Designing an antibody Fv against a bacterial HicB-like antitoxin

This site asks a binder to deal with oily and charged surfaces at once. A helix and neighbouring strands expose leucines, valines and a tyrosine among glutamates, aspartates, a lysine and an arginine. Covering nonpolar groups is generally favorable, while taking water away from a charge has a cost. The target is a bacterial protein containing a HicB-like antitoxin domain of a toxin-antitoxin system.

Target sequence: MNYLVIIEKVGKDYSAYLPDVPGCLAKGRTKEETLKNIKLSFNVHVQVLEEDGIQLPKPKTEAKYISV

Starting Fv: VH: QVQLVQSGAEVKKPGASVKVSCKASGYTFTYFAIQWVRQAPGQGLEWMGEINLINGFIEYTENFKDRVTMTRDTSTSTVYMELSSLRSEDTAVYYCARGIPFEGSKQPTAVWGQGTLVTVSS VL: DIQMTQSPSSLSASVGDRVTITCGASENVRNFLNWYQQKPGKAPKLLIYGATKLLDGVPSRFSGSGSGTDFTLTISSLQPEDFATYYCQNIWGLLDTFGQGTKVEIK

Co-folded model of the target and the binder:
């Protein structure tokens, strides 16, 4: 199962979030660190929702590039 | 019950260090980050930094990075903030705070410690 | 660092008034913005997260709106217990900066 990650440069650093998992956010000093951190944040997010008996949202968002 | 309980008030002289503790209870300690925020008398909130217990990363603002150290002891569910080379403008209430709630979570809301007054005077 | 600018810095209003506080971000913070209420001598209390989401137990007269760089906290009918200072906080950047605060005084 794959979730889309949106990652952006913020100043010198990076921030990332999952559009399909509200509130799932991570930060880092590099893209690689940020991707690692969002995966860790997602795993905790899943555990908290499962402890609460709440179903994880299905991934539904896609991203495409268009040529212009 | 989710709580963050901080160590008591401190009086320090310029040039000294202070170490404030923040003991967490009522939740899974390693699921959240703990941020530190201070408030000088009559002033607004100033974010100092964060220790992220999920991924182990520690971040400080530029103003504090050379003087602040944040550590944790997972066996006691406690984080510490140590501020060195104290100056009179470091007189403030120091708060620890746990991050915001996940959407739809039954976990308690964002939680703040009661604050620790640190007074720096000659 | 992302700068958060609140307006006004203070205001006075009567019970029953609609109160609006704004928060501007120097960069796009999406919806990663919190609103806090702080009463004298007390720790801040989270009111709104995700720019618009009201925390359980917070009165429905509080609401948040906006995204990107422009955000608003509204109190639809001001009550005596709403005397406090209000802060916005971005959590999108690596540094989770606060606005300078807005003091709300009840006439």
């Amino acid at each position: 199962m794959n979730y889309l990650v949106i990652i952006e440069k913020v100043g010198k650093d990076y921030s990332a979030y999952l559009p399909d998992v509200p509130g799932c956010l991570a930060k880092g000093r590099t893209k690689e660190e940020t991707l690692k951190n969002i995966k860790l944040s997602f795993n905790v997010h899943v555990q908290v929702l499962e402890e609460d008996g709440i179903q994880l949202p299905k991934p539904k968002t896609e991203a495409k590039y268009i040529s212009v | 019950q989710v709580q963050l309980v901080q160590s008591g008030a401190e009086v320090k002289k310029p040039g000294a260090s202070v170490k404030v503790s923040c003991k967490a209870s009522g939740y899974t300690f390693t699921y959240f980050a703990i941020q530190w925020v201070r408030q000088a008398p009559g002033q607004g909130l100033e974010w100092m930094g964060e220790i992220n217990l999920i991924n182990g990363f520690i971040e400080y603002t530029e103003n504090f990075k050379d003087r602040v150290t944040m550590t944790r002891d997972t066996s006691t569910s406690t984080v510490y903030m140590e501020l060195s080379s104290l100056r009179s403008e470091d007189t403030a209430v120091y708060y620890c705070a746990r991050g915001i709630p996940f959407e739809g979570s039954k976990q308690p809301t964002a939680v703040w410690g009661q604050g620790t007054l640190v007074t720096v005077s000659s | 660092d992302i700068q958060m600018t609140q307006s006004p810095s203070s205001l006075s209003a009567s019970v029953g008034d609609r109160v609006t506080i704004t928060c501007g971000a120097s960069e796009n913070v999406r919806n990663f913005l919190n609103w806090y209420q702080q009463k004298p001598g007390k720790a801040p209390k989270l009111l709104i997260y995700g720019a618009t989401k009201l925390l359980d137990g917070v009165p429905s007269r509080f609401s948040g709106s906006g995204s990107g760089t422009d955000f608003t906290l509204t109190i639809s009918s001001l009550q005596p217990e709403d005397f406090a200072t209000y802060y916005c906080q971005n959590i999108w950047g690596l540094l989770d900066t606060f606005g300078q605060g807005t003091k709300v005084e009840i006439k």

Every structure and change in binding described here is computed from modelled interfaces rather than measured. Binder residues are marked VH or VL, and all others belong to the target. Numbering runs sequentially along each chain and follows no antibody scheme. Each variant is made from, and compared with, the working design, meaning the best so far.

1. Q: How does VL I91L look for binding? A: Poor; predicted binding deteriorates. In CDR-L3, VL Ile91 rests against Leu25 and makes a backbone hydrogen bond to Lys27. Leucine keeps the bond but loses Leu25, and elsewhere VH Tyr31 loses its hydrogen bond to Glu51. Shifting the side chain's branch point probably spoils a close nonpolar fit. The starting Fv remains the working design.

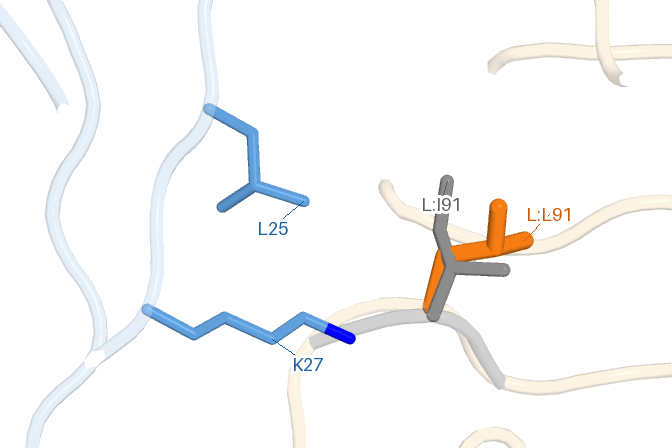
VL I91L is shown with the old side chain in gray, the new one in orange, and target Leu25 and Lys27 in blue. Throughout, dashed lines are the polar contacts of just the one model drawn; a bond that most other predictions lack is treated as absent in the text.

2. Q: With VH I58R, is binding to the target tightened or loosened? A: Seemingly neither, in the model. VH Ile58 in CDR-H2 bonds to Arg29 through its backbone, whereas arginine finds no lasting partner. VH Tyr31 gains packing against Glu51 while VH Asn55 loses packing against Asn37. These shifts may be minor or may cancel, and the replacement is not kept.

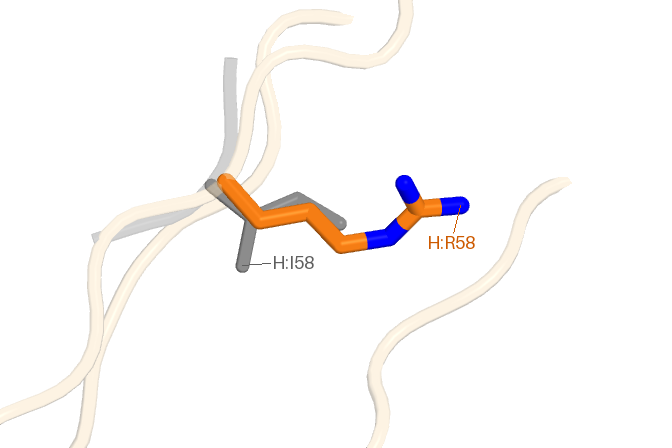
VH I58R is shown with no target residue near enough to be drawn.

3. Q: Would swapping the working design for the variant with VH F57Q, F102W and P108T improve our hit? A: Yes, a predicted improvement. In CDR-H2, VH Phe57 lies against Glu33, while glutamine hydrogen-bonds to Asn37, plausibly a better match for this polar stretch of helix. In CDR-H3, VH Trp102 covers Val44, His45 and Val48 as phenylalanine does, and VH position 108 has no steady contact either way. VH Tyr31 loses its bond to Glu51. This variant alone cannot assign the credit, and all three replacements enter the working design.

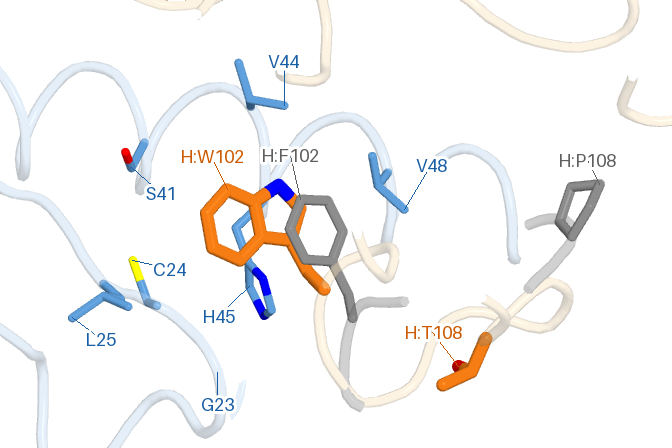
VH F102W and P108T are shown with target residues including Val44, His45 and Val48.

4. Q: Does VH S105A raise binding? A: It doesn't; computed binding is flat. VH Ser105 in CDR-H3 hydrogen-bonds to Asp52, while alanine, lacking the hydroxyl, only grazes Val48 and Asp52. The bond seems to be worth little, perhaps because water serves the aspartate equally well. Serine stays.

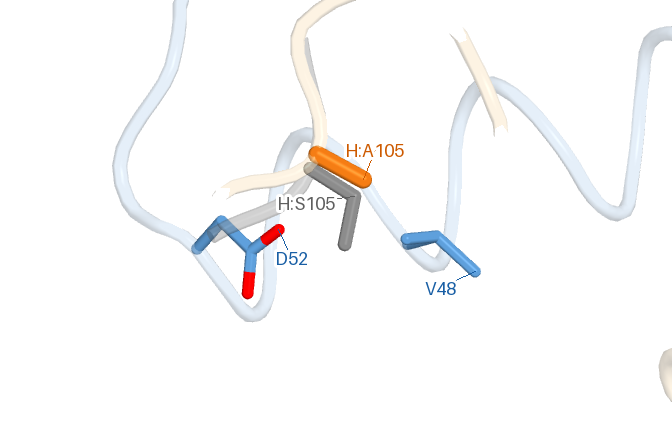
VH S105A is shown with target Val48 and Asp52.

5. Q: Is the variant with VH E59D, VL I91L and VL W92Y worth synthesizing for tighter binding? A: Probably not; predicted binding looks unchanged. The shorter VH Asp59 in CDR-H2 preserves the salt bridge to Arg29. In CDR-L3, VL Leu91 again loses Leu25. VL Tyr92 keeps tryptophan's contacts with Glu8, Val10, Ser15, Tyr17 and Leu25, including the backbone bond to Ser15, and adds a hydrogen bond to Glu8. Elsewhere, VH Tyr31 bonds to Glu51, VL Glu27 bonds to the Gly11 backbone, and VL Leu94 reaches Arg29. These gains may offset the cost of VL I91L, but nothing is carried forward.

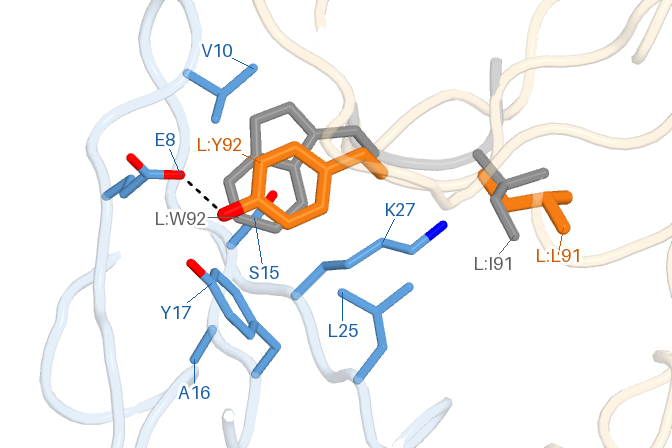
VL W92Y and I91L are shown with target residues including Glu8, Ser15, Tyr17, Leu25 and Lys27.

6. Q: How does VH W102F look for binding? A: Unremarkable, with modelled binding unchanged. Either ring lies across Val44, His45 and Val48, so the smaller aromatic appears sufficient for this helix face. The isolated reversal suggests that tryptophan is not the main source of the gain in variant 3. The working design retains VH Trp102.

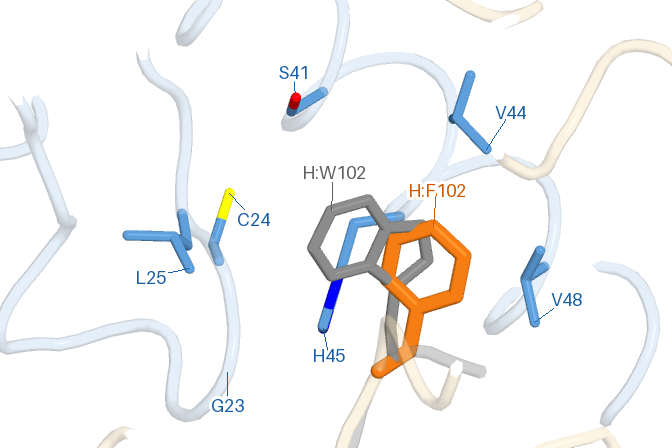
VH W102F is shown with target residues including Leu25, Val44, His45 and Val48.

7. Q: With VH I54A, VH S105F and VL R30D, is binding tightened or loosened? A: Greatly loosened, by the look of the prediction. VH Ile54 in CDR-H2 sits against Leu40 and Val44, but alanine scarcely reaches Val44. VH Phe105 trades the Asp52 bond for contact with Val48, which VH Trp102 loses, and VH Asn55 picks up Leu40. In CDR-L1, VL Arg30 forms a salt bridge with Glu8 and both touches and hydrogen-bonds to Tyr17. Aspartate gives all this up and puts a negative charge beside Glu8. Repulsion and lost nonpolar cover are both plausible causes, though their shares cannot be separated. The variant is dropped.

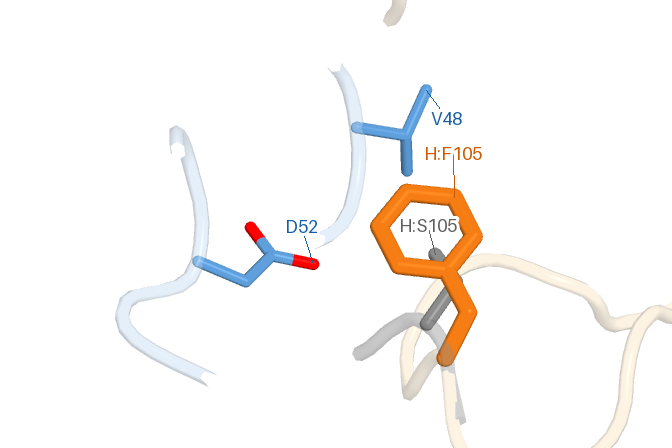
VH S105F is shown with target Val48 and Asp52.

8. Q: Would moving to the variant with VH E103Y, VL W92L and VL L94D improve our hit? A: No, a large predicted setback. VH position 103 in CDR-H3 shifts from Pro22 to His45 and Leu49. VL Leu92 holds on to Ser15 but surrenders tryptophan's reach over Glu8, Val10, Tyr17 and Leu25. VL Leu94 in CDR-L3 touches Asp13 and Lys27, whereas aspartate loses Lys27 and sets acid against acid at Asp13. VH Trp102 also loses Val48, and VH Lys106 its backbone bond to Asp52. The uncovered strands and like charges probably hurt, but neither is tested alone. The working design stands.

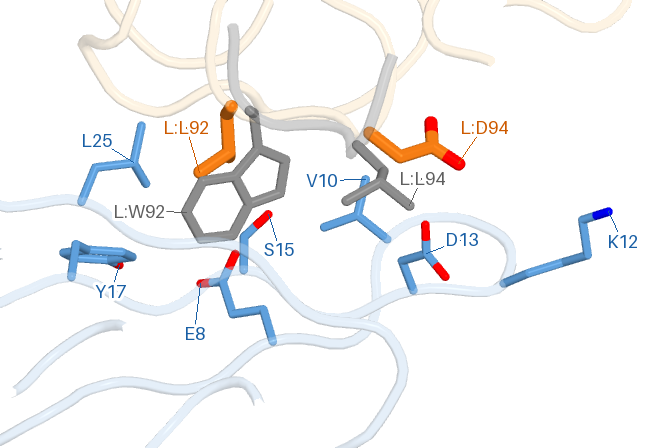
VL W92L and L94D are shown with target residues including Glu8, Asp13, Ser15 and Tyr17.

9. Q: Does VL F32I raise binding? A: It doesn't; it lowers predicted binding. VL Phe32 in CDR-L1 spans Tyr17 and Leu25, while isoleucine merely brushes Leu25. VL Ile91 also loses Leu25 and VH Lys106 lets go of Asp52, although VL Glu27 gains a bond to the Gly11 backbone. Being nonpolar is apparently not enough here, and the ring's reach and flat shape seem to matter. Phenylalanine stays.

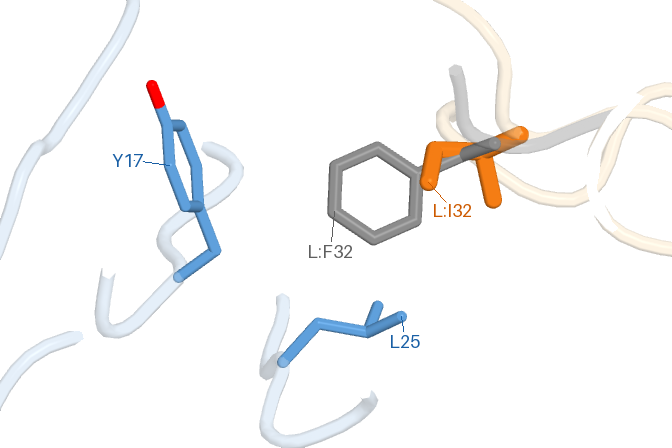
VL F32I is shown with target Tyr17 and Leu25.

10. Q: Is the VH Y31R variant worth synthesizing if the goal is tighter binding? A: Probably not; computed binding looks unchanged. VH Tyr31 in CDR-H1 lies along Val44, Gln47 and Val48. Arginine keeps only Val44 from that set but forms a salt bridge with Glu51. The charge pair may repay the lost packing, and the replacement is not adopted.

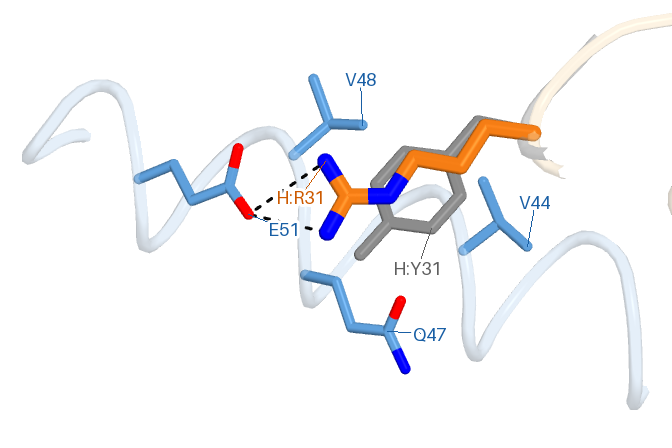
VH Y31R is shown with target Val44, Gln47, Val48 and Glu51.

11. Q: How do VH E59I, VL L94M and VL D96N look for binding? A: Unremarkable, with binding expected to stay about level. VH Ile59 exchanges the Arg29 salt bridge for packing against Lys27. VL Met94 keeps Asp13 and Lys27, extends to Gly28 and Arg29, and adds a backbone bond to Lys27. VL Asn96 in CDR-L3 turns the Lys27 salt bridge into a hydrogen bond, and VH Tyr31 touches and bonds to Glu51. Broader contact may compensate for the missing charge pairs, or those pairs may contribute little. None of the replacements is kept.

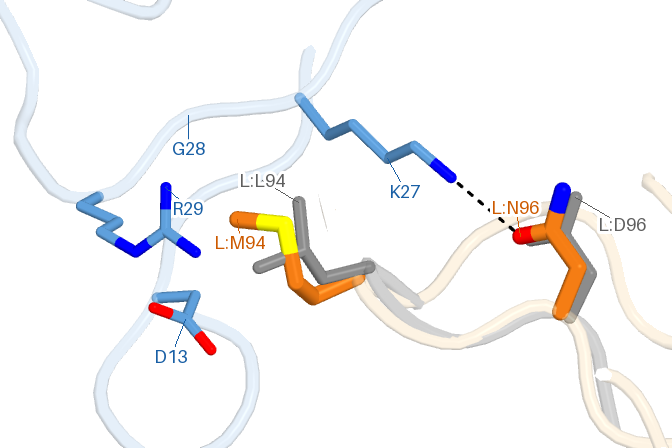
VL L94M and D96N are shown with target Asp13, Lys27, Gly28 and Arg29.

12. Q: With VH W102F, VH T108P and VL D96S, is binding tightened or loosened? A: Seemingly neither, as modelled. VH Phe102 retains His45 and Val48 but not Val44, and VH position 108 still has no steady partner. VL Ser96 forfeits the Lys27 salt bridge, and VH Ser105 loses its bond to Asp52. That salt bridge therefore looks dispensable. Two replacements from variant 3 are also undone without evident cost, which points toward VH Gln57 as the useful one, although the accompanying VL change prevents a clean test. The working design is unchanged.

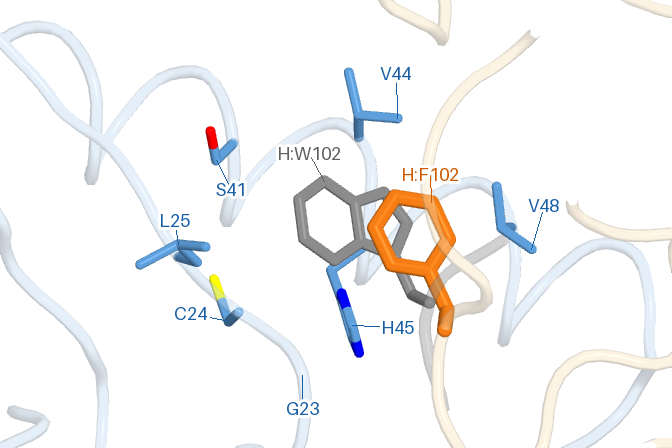
VH W102F is shown with target residues including Ser41, Val44, His45 and Val48.

13. Q: Would swapping the working design for the VH Y31N variant improve our hit? A: No, it is predicted to be a lateral change. Asparagine keeps Val44, hydrogen-bonds to Gln47 in place of tyrosine's packing, and loses Val48. VH Asn55 gains a bond to Asn37, while framework VL Ile2 loses Val10. As with arginine, this partly polar patch seems to accept a polar interaction in exchange for ring contact. Tyrosine stays.

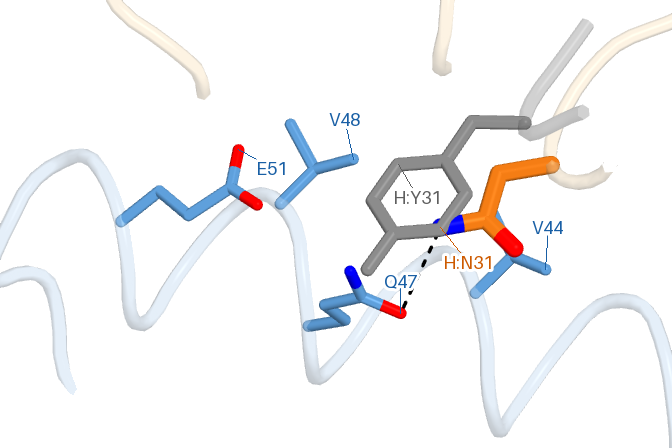
VH Y31N is shown with target Val44, Gln47, Val48 and Glu51.

14. Q: Does VL R30H raise binding? A: It does, in the prediction. Arginine's salt bridge to Glu8 and hydrogen bond to Tyr17 disappear. Histidine instead hydrogen-bonds to Glu8 and nestles against both Glu8 and Tyr17. A compact polar ring may fit this spot more closely, with less flexibility to lose on binding, while still satisfying the acid. VL His30 joins the working design.

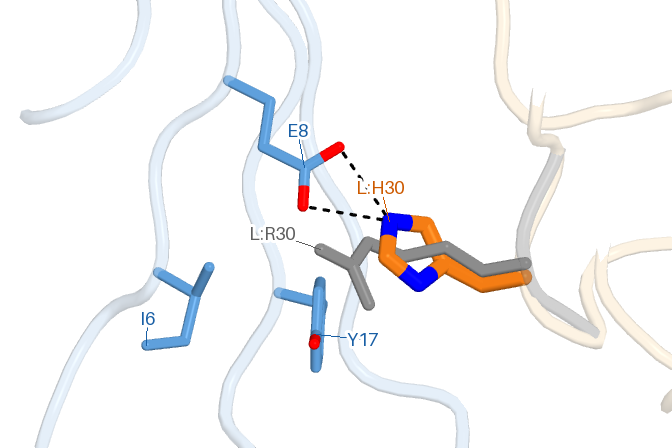
VL R30H is shown with target Ile6, Glu8 and Tyr17.

15. Q: Is the VH P101F variant worth synthesizing for tighter binding? A: Yes, likely worth it, since predicted binding improves. VH Pro101 in CDR-H3 makes no lasting contact, whereas phenylalanine settles onto His45, Val48 and Leu49. Its neighbours adjust: VH Trp102 leaves His45 and Val48 and gains Pro22, while VH Glu103 reaches Leu49. The gain plausibly comes from fuller cover of this largely nonpolar surface, though removing proline may also let the loop reshape. VH Phe101 is carried forward.

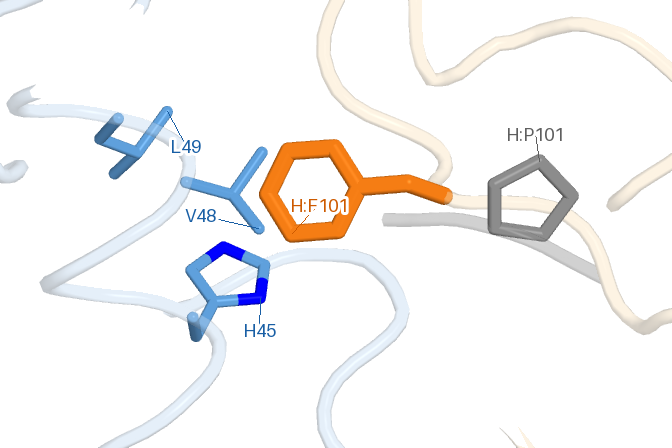
VH P101F is shown with target His45, Val48 and Leu49.

16. Q: How does VH G104D look for binding? A: Unremarkable, with computed binding unchanged. Glycine and aspartate at this CDR-H3 position both just skim the target's Ile54. The added acid probably remains in water, with little to gain or lose. Glycine stays.

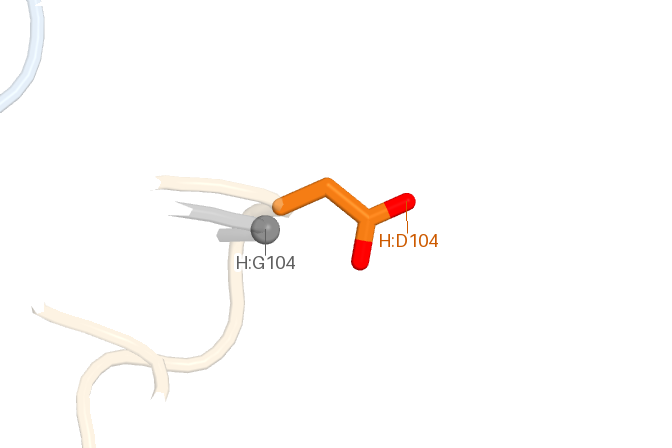
VH G104D is shown with no target residue close enough to be drawn.

The best design overall is variant 15, which carries VH F57Q, P101F, F102W and P108T together with VL R30H. It is predicted to bind far better than the starting Fv, and its interface is modelled with confidence.

Final Fv: VH: QVQLVQSGAEVKKPGASVKVSCKASGYTFTYFAIQWVRQAPGQGLEWMGEINLINGQIEYTENFKDRVTMTRDTSTSTVYMELSSLRSEDTAVYYCARGIFWEGSKQTTAVWGQGTLVTVSS VL: DIQMTQSPSSLSASVGDRVTITCGASENVHNFLNWYQQKPGKAPKLLIYGATKLLDGVPSRFSGSGSGTDFTLTISSLQPEDFATYYCQNIWGLLDTFGQGTKVEIK

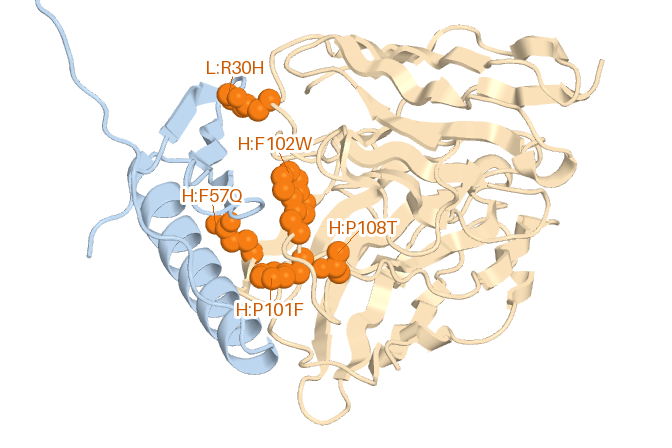
The whole final complex is shown with the target in pale blue, the binder in pale orange, and side chains that differ from the start as orange spheres.

The predictions favor a binder that covers the target's strands with VL and its helix with VH. On the strands, they favor aromatic rings at VL positions 32 and 92 over Tyr17 and Leu25, isoleucine at VL 91 against Leu25, and histidine at VL 30 beside Glu8. Backbone hydrogen bonds from CDR-L3 to Ser15 and Lys27 accompany this packing. On the helix, they favor phenylalanine at VH 101 over His45, Val48 and Leu49, next to an aromatic at VH 102 that ends up against Pro22 and Gly23. Less directly, combined replacements support a sizeable nonpolar side chain at VH 54 for Leu40 and Val44, and glutamine at VH 57, which in the final model bonds to Glu33 and Asn37.

VH positions 31, 58 and 104 tolerate the replacements tried, VH 105 accepts alanine, and the salt bridges from VH 59 and VL 96 appear negotiable. The predictions argue against isoleucine at VL 32 and against leucine alone at VL 91. With less certainty about each one's share, they also argue against shrinking VH 54, removing the ring at VL 92, and placing acids at VL 30 or VL 94, where they face the target's Glu8 and Asp13.